# Substitutions at the interface between a nanobody and FliL

The nanobody covers a surface of the flagellar protein FliL where a helical face runs beside the edge of a β-strand. The helices offer several nonpolar side chains, and the strand offers backbone groups for hydrogen bonding.

Target sequence: MRRFALWSTAVLTLWFSTLVQAAEAPDDLLQYIDLKPSFVLNVQSASGKMRYAKIDAAIKVKTRSAAALVEQHMPYVRNIMVMLLSATPGDKLRSVQGREEVRLEALKRIQDFFKKEENRPVADDLLFTAFVVQ

Starting nanobody: QVQLQESGGGLVQAGGSLRLSCAASGNLSSYSDYGWYRQAPGKEREFVASIAEGVPDWYADSVKGRFTISRDNAKNTVYLQMNSLKPEDTAVYYCAVIQLIRGDQGMFLVYWGQGTQVTVSS

Modelled complex:
Amino acid sequence: MRRFALWSTAVLTLWFSTLVQAAEAPDDLLQYIDLKPSFVLNVQSASGKMRYAKIDAAIKVKTRSAAALVEQHMPYVRNIMVMLLSATPGDKLRSVQGREEVRLEALKRIQDFFKKEENRPVADDLLFTAFVVQ
Amino acid sequence: QVQLQESGGGLVQAGGSLRLSCAASGNLSSYSDYGWYRQAPGKEREFVASIAEGVPDWYADSVKGRFTISRDNAKNTVYLQMNSLKPEDTAVYYCAVIQLIRGDQGMFLVYWGQGTQVTVSS
């Protein structure tokens, strides 16, 4: 009856798995999120002739969380663009001032959507990265 | 080709209601989105409401809570229920069909109706 032979030598060989916490990327990350695919639509000119526009756009975001929200809500963001571009007269889309007005309105509508859904604007800017009217 | 016929416009007193209808016909795809737009005298055409599959209905801030867009796919008809009308709502109301042509190029086609007059008297 002797239960005391092994108390002092087995305690410190346990594997210390330090959890290597994966470094989270900083939330501050400037990105451009492409609104893919292009927007290709028929537009009317003042002469009544049908033209086509092909527009590429991107949203500027400043954080990883904002980028994820844009991707998550992409169908709504694209629908905002579709509805805005569909309402825009072709002559407005052909002018430098008209394109700038459309760009600012698109940004406002996208920000208003995100203010409602996420309590913040999310989008920092909207850019037209290609804009062709033929 | 797609043809659109708006109806249901007219003269109404402030605080009243109207229901606009837009019947679409022709070569409609099964993936058609609808929008209501309006144009007051001397102003640009402005967005009012939209209905599209897979996204929430969207409204201009000026009409939220007063206007409701809906659709009957069996009839290819979209509606705009307009309540609590104000003189500022006086405009020609246009229906649009947006046909999304899915593919690698992101194409859509826009068709417009002729418009229906809505006049809201004070």

Numbering is sequential along each chain and follows no antibody scheme. Initially, the binder's CDR2 loop and nearby framework lie against the target helix bearing Tyr76 and Met83, while CDR3 follows the target strand from Phe39 to Asn42. All structures and effects on binding are computed, not measured. Each mutant is made from the running best and compared with it.

## The helical face and the adjoining strand

The first mutant combines Ser50 to Val with Gln105 to Thr and is predicted to destabilize the complex. In the starting design, Ser50 of CDR2 rests against target Met83, and Gln105 of CDR3 only grazes target Pro37, Ser38 and Val40. The mutant cannot be placed reliably, so its contacts are unknown, although a branched valine may crowd the methionine.

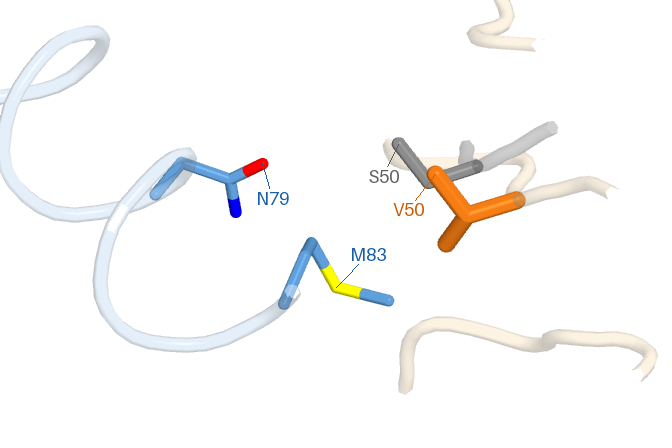
Ser50 to Val beside target Asn79 and Met83, with the old side chain gray, the new one orange and target residues blue. Only one of the repeated predictions is pictured each time, with dashes for its possible hydrogen bonds; the description keeps to bonds found in a majority of the models.

Ser50 to Tyr with Pro56 to Tyr is also predicted to destabilize the complex. The original residues touch target Met83 and Tyr76, respectively, and no dependable arrangement emerges for the tyrosines. The rings may be too bulky, or losing proline may loosen CDR2.

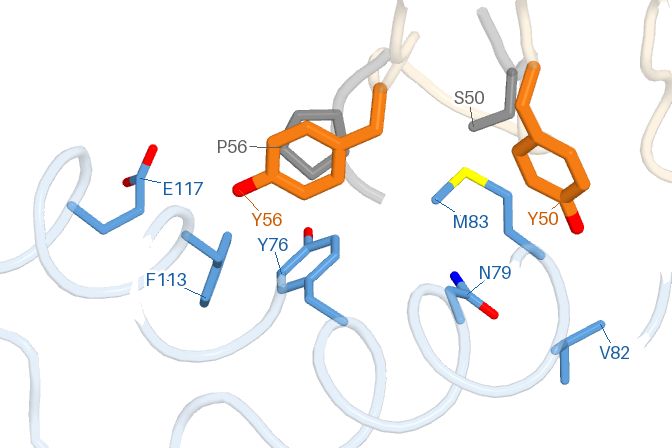
Ser50 to Tyr and Pro56 to Tyr among target Tyr76, Asn79, Met83 and Phe113.

Phe108 to Val, made alone, is predicted to destabilize the complex. The binder's Phe108 lies against target Phe39, Val40, Leu41 and Val82, and its backbone hydrogen-bonds to that of Val40. The mutant's placement is uncertain, but valine probably cannot span this nonpolar patch between strand and helix.

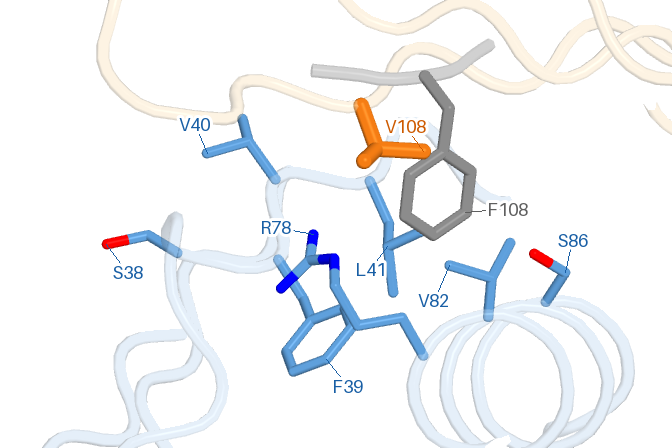
Phe108 to Val with target Phe39, Val40, Leu41 and Val82.

Pairing Tyr34 to Asn with Ile98 to Leu is predicted to destabilize the complex. Target Met83 meets Ile98 of CDR3 and is just brushed by Tyr34 of CDR1. Without a trustworthy model of the mutant, altered packing cannot be distinguished from an effect on the nanobody's own fold.

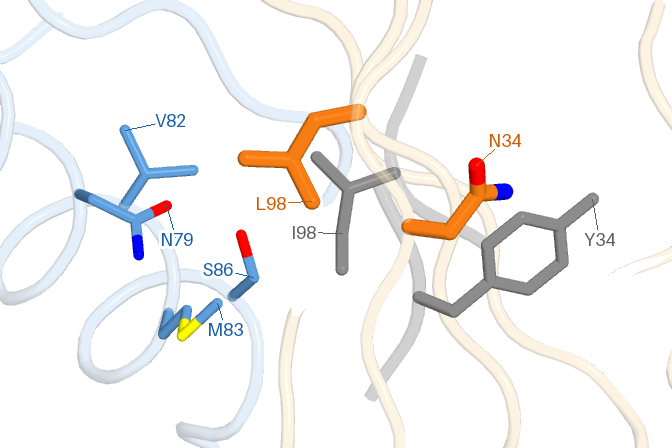
Tyr34 to Asn and Ile98 to Leu near target Asn79, Val82, Met83 and Ser86.

For Gly106 to Ala with Phe108 to Ala, the prediction is again a destabilized complex. Both original residues form backbone hydrogen bonds with target Val40. Alanine could keep these in principle, but the mutant has no well-defined position. Loss of the ring is a plausible cause, given the result with valine, and the glycine's share is unknown.

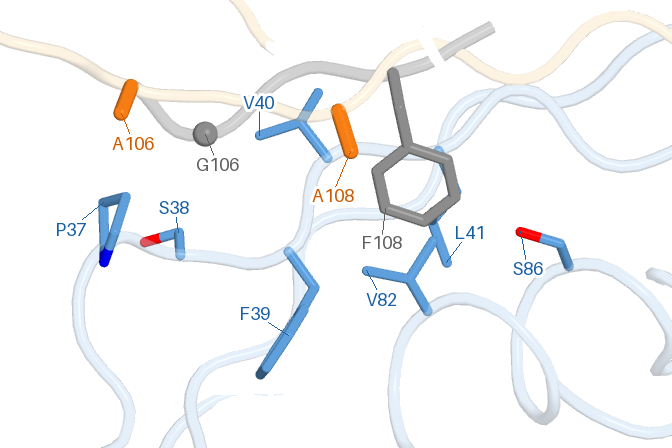
Gly106 to Ala and Phe108 to Ala along target Pro37 to Leu41, with Val82 and Ser86.

The single substitution Met107 to Asp is predicted to destabilize the complex. Methionine lies over target Val40, whereas the contacts of aspartate cannot be assigned. A short, charged side chain is likely a poor partner for this hydrophobic residue.

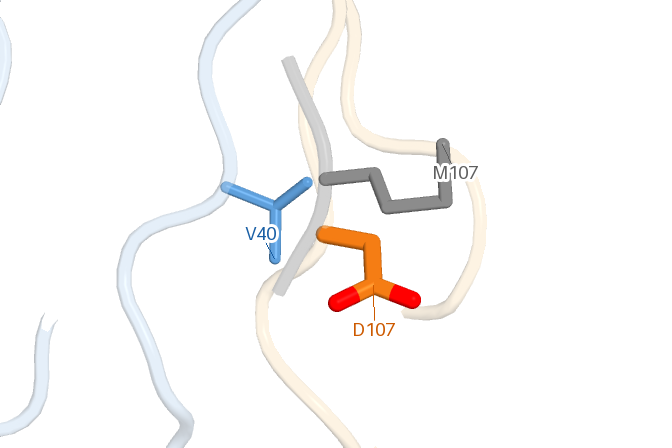
Met107 to Asp beside target Val40.

A mutant carrying Ser50 to Ile and Val110 to Tyr is predicted to destabilize the complex. Ser50 adjoins target Met83, while Val110 touches target Ser86 and hydrogen-bonds through its backbone to target Asn42. Both replacements add bulk and may crowd the helix, but the model is too uncertain to show this.

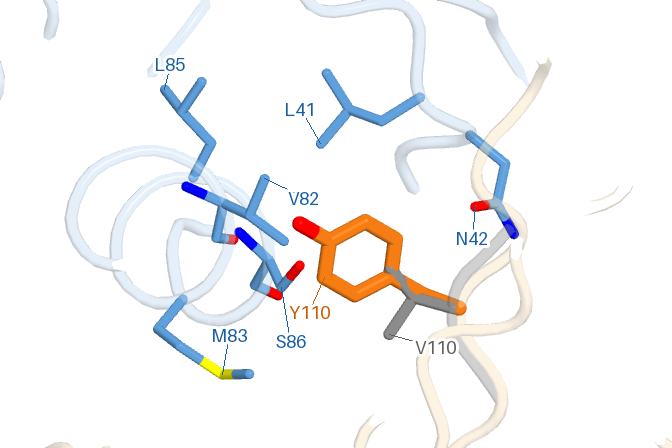
Val110 to Tyr, laid onto the earlier design's pose, near target Asn42, Val82 and Ser86.

Together, Tyr34 to His and Val55 to Asp are predicted to destabilize the complex. Tyr34 is marginal to target Met83, whereas Val55 nestles against target Pro75, Tyr76 and Asn79. The new contacts are unresolved. Burying a carboxylate against proline and tyrosine could be costly, though the histidine may also contribute.

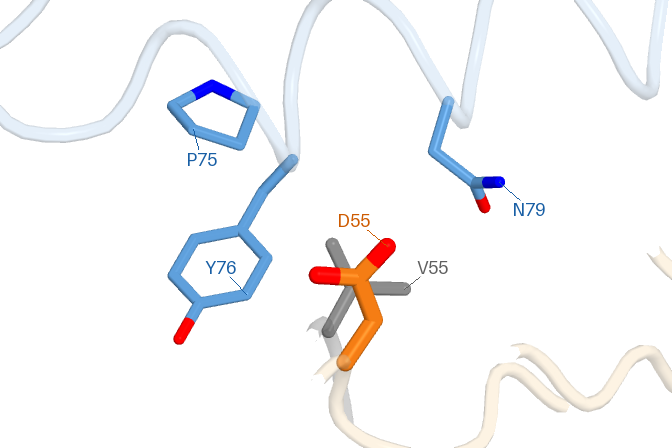
Val55 to Asp, laid onto the earlier design's pose, with target Pro75, Tyr76 and Asn79.

## CDR3 along the strand and CDR1 beside the helix

Phe108 to Pro with Val110 to Leu is predicted to destabilize the complex, leaving the starting design as the running best. No reliable binding mode is found. Proline lacks both the ring that covers target Leu41 and Val82 and the amide hydrogen used in strand pairing, which may explain the result whatever leucine does near target Ser86.

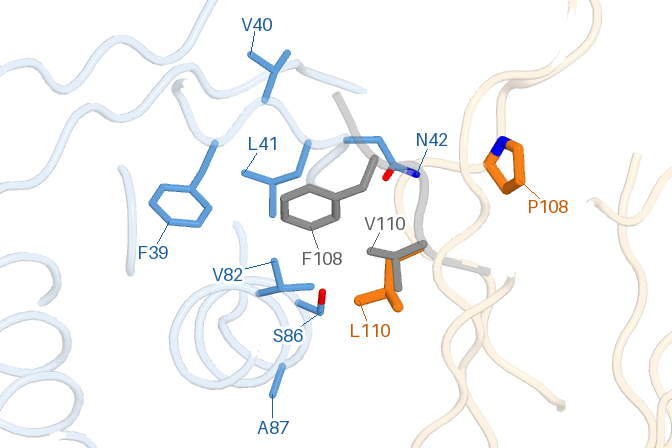
Phe108 to Pro and Val110 to Leu, laid onto the earlier design's pose, with target Val40, Leu41, Asn42, Val82 and Ser86.

Gln105 to Ile with Val110 to Ser is predicted to stabilize the complex, and both substitutions enter the running best. Ser110 keeps the backbone hydrogen bond to target Asn42 and adds one through its hydroxyl, giving up valine's contact with target Ser86. Ile105 remains as peripheral as the glutamine, and binder Phe108 loses its packing against target Phe39 and Val40. The new hydrogen bond is a plausible source of the gain, but neither substitution is tested alone.

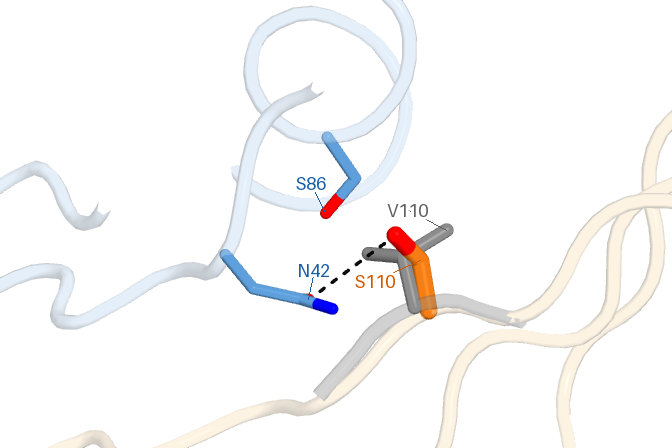
Val110 to Ser beside target Asn42 and Ser86.

Combining Asp33 to Phe with Gly106 to Trp is predicted to destabilize the complex. Position 33 trades a hydrogen bond to target Asn79 for packing against Asn79 and Met83. Position 106 loses its backbone bond to target Val40 and leans on target Pro37 instead. Elsewhere, binder Ile98 reaches target Ser86, binder Met107 reaches target Tyr52, and binder Phe108 gains a backbone bond to target Asn42. These additions apparently fail to repay what is lost.

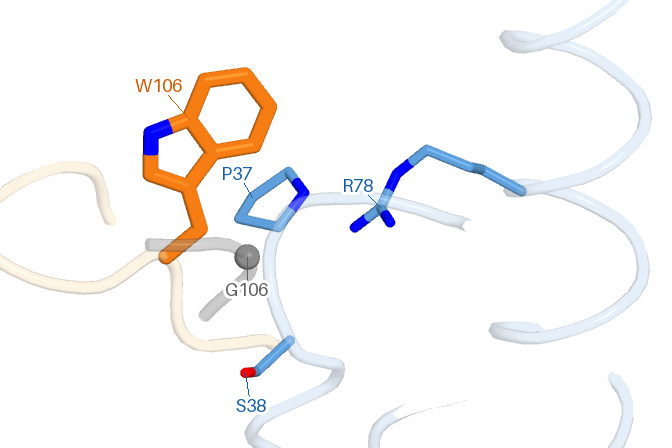
Gly106 to Trp with target Pro37, Ser38 and Arg78.

Tyr34 to Val with Gly35 to Asn is predicted to destabilize the complex severely. Both CDR1 residues originally only skim target Met83, and the mutant cannot be positioned with confidence, so the contacts do not explain so large a loss. These positions may support the nanobody's own structure.

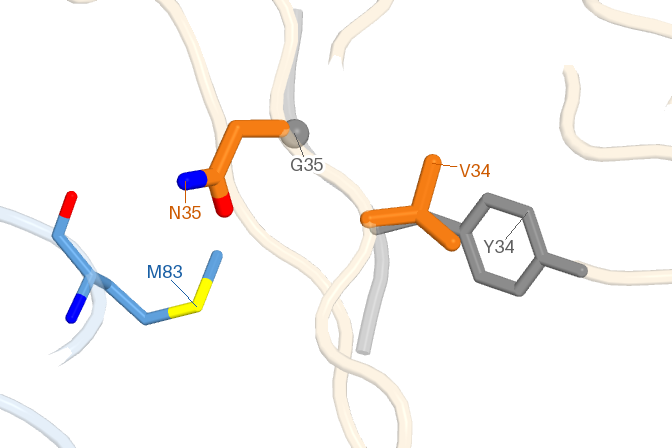
Tyr34 to Val and Gly35 to Asn, laid onto the earlier design's pose, near target Met83.

On its own, Leu109 to Trp is predicted to stabilize the complex and is carried forward. Leucine touches target Asn42, and tryptophan keeps that contact while extending to target Tyr52. The broad indole probably helps by covering surface beyond the reach of leucine.

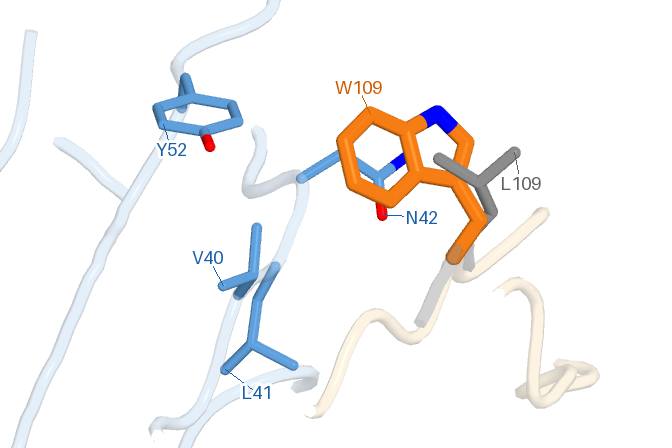
Leu109 to Trp with target Val40, Leu41, Asn42 and Tyr52.

## The junction of strand and helix

Gly35 to Ser with Phe108 to Leu is predicted to destabilize the complex greatly. In the running best, Gly35 scarcely meets target Met83, while Phe108 sits against target Leu41 and Val82 and pairs with the backbone of Val40. The mutant's geometry is undetermined. Leucine may be a poor replacement for a flat ring, but a side chain at position 35 could also be responsible.

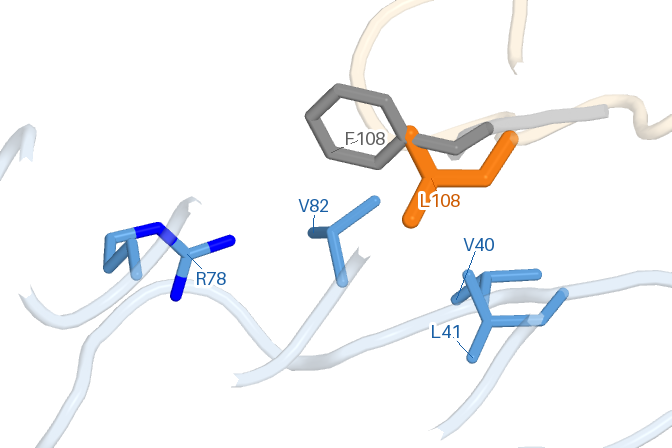
Phe108 to Leu, laid onto the earlier design's pose, with target Val40, Leu41, Arg78 and Val82.

For Phe108 to Met alone, a large destabilization of the complex is predicted. Whether methionine retains the contacts with target Leu41 and Val82 cannot be established. Since it is nonpolar and fairly large, the result suggests that this site favors the shape and rigidity of a ring over hydrophobicity alone.

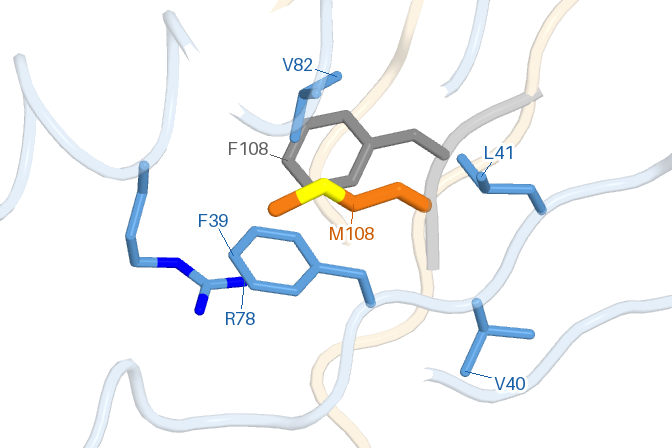
Phe108 to Met with target Phe39, Val40, Leu41, Arg78 and Val82.

Trp58 to Asn with Phe108 to Tyr is predicted to stabilize the complex, and this mutant becomes the running best. Tyr108 preserves the backbone bond to target Val40 and the packing against Leu41 and Val82. Trp58, which by this stage lies against target Arg109, gives way to an asparagine that hardly reaches target Tyr76 and Ile80. Binder Asp33 loses its hydrogen bond to target Asn79, and binder Lys64 approaches the like-charged target Lys116. These contacts do not explain the gain, and neither substitution can be credited separately.

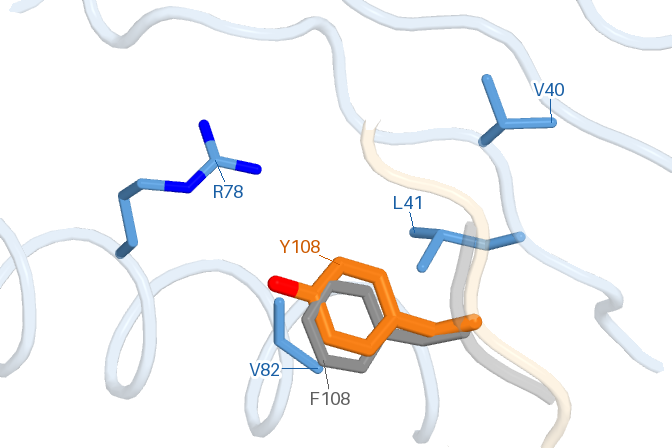
Phe108 to Tyr with target Val40, Leu41, Arg78 and Val82.

Ser110 to Asp is predicted to destabilize the complex sharply and is not kept. Serine bonds to target Asn42 through both backbone and side chain, whereas the mutant yields no credible placement. Aspartate is larger, cannot donate a side-chain hydrogen bond and is costly to remove from water, any of which may matter here.

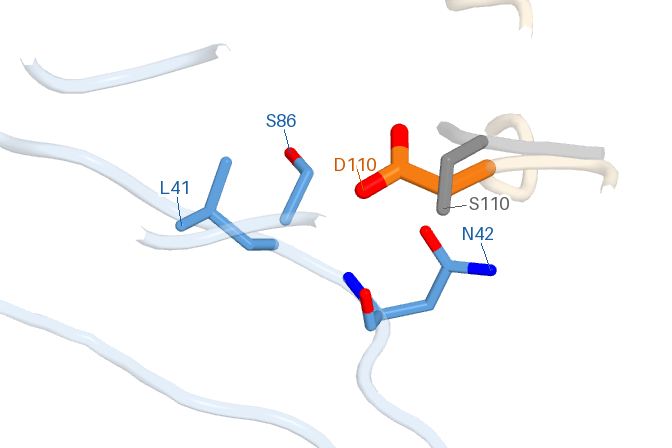
Ser110 to Asp, laid onto the earlier design's pose, with target Leu41, Asn42 and Ser86.

## The interface as a whole

The best design overall carries Trp58 to Asn, Gln105 to Ile, Phe108 to Tyr, Leu109 to Trp and Val110 to Ser. It is predicted to form a far more stable complex than the starting nanobody, and its interface is modelled with confidence.

Final nanobody: QVQLQESGGGLVQAGGSLRLSCAASGNLSSYSDYGWYRQAPGKEREFVASIAEGVPDNYADSVKGRFTISRDNAKNTVYLQMNSLKPEDTAVYYCAVIQLIRGDIGMYWSYWGQGTQVTVSS

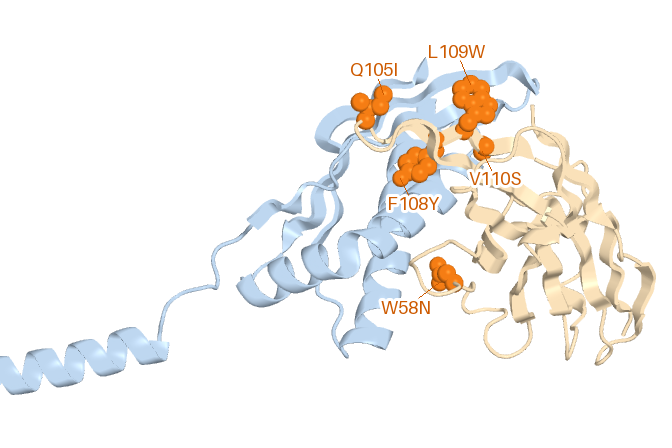
The final complex, with the target pale blue, the binder pale orange and side chains that differ from the start as orange spheres.

The predictions favor a CDR3 that follows the FliL strand, with backbone hydrogen bonds from binder positions 106 and 108 to target Val40 and from position 110 to target Asn42. They favor glycine at 106, nonpolar methionine at 107, and an aromatic ring at 108 against target Leu41 and Val82. Tryptophan is preferred to leucine at 109, although its contact with target Tyr52 does not persist in the final model. Position 110 appears to suit a small, neutral hydrogen-bonding side chain.

On the helical face, the favored design keeps Ser50 and Ile98 against target Met83, and Val55 and Pro56 against target Tyr76. In the framework, Tyr37 hydrogen-bonds to the backbone of target Met83, and Glu44 forms a salt bridge with target Lys92.

The predictions most directly disfavor nonaromatic residues at binder position 108 and aspartate at 107 or 110. With less certainty, because the substitutions come in pairs, they also disfavor added bulk at 50, 106 or 110, a negative charge at 55, and replacement of the binder's Tyr34 or Gly35.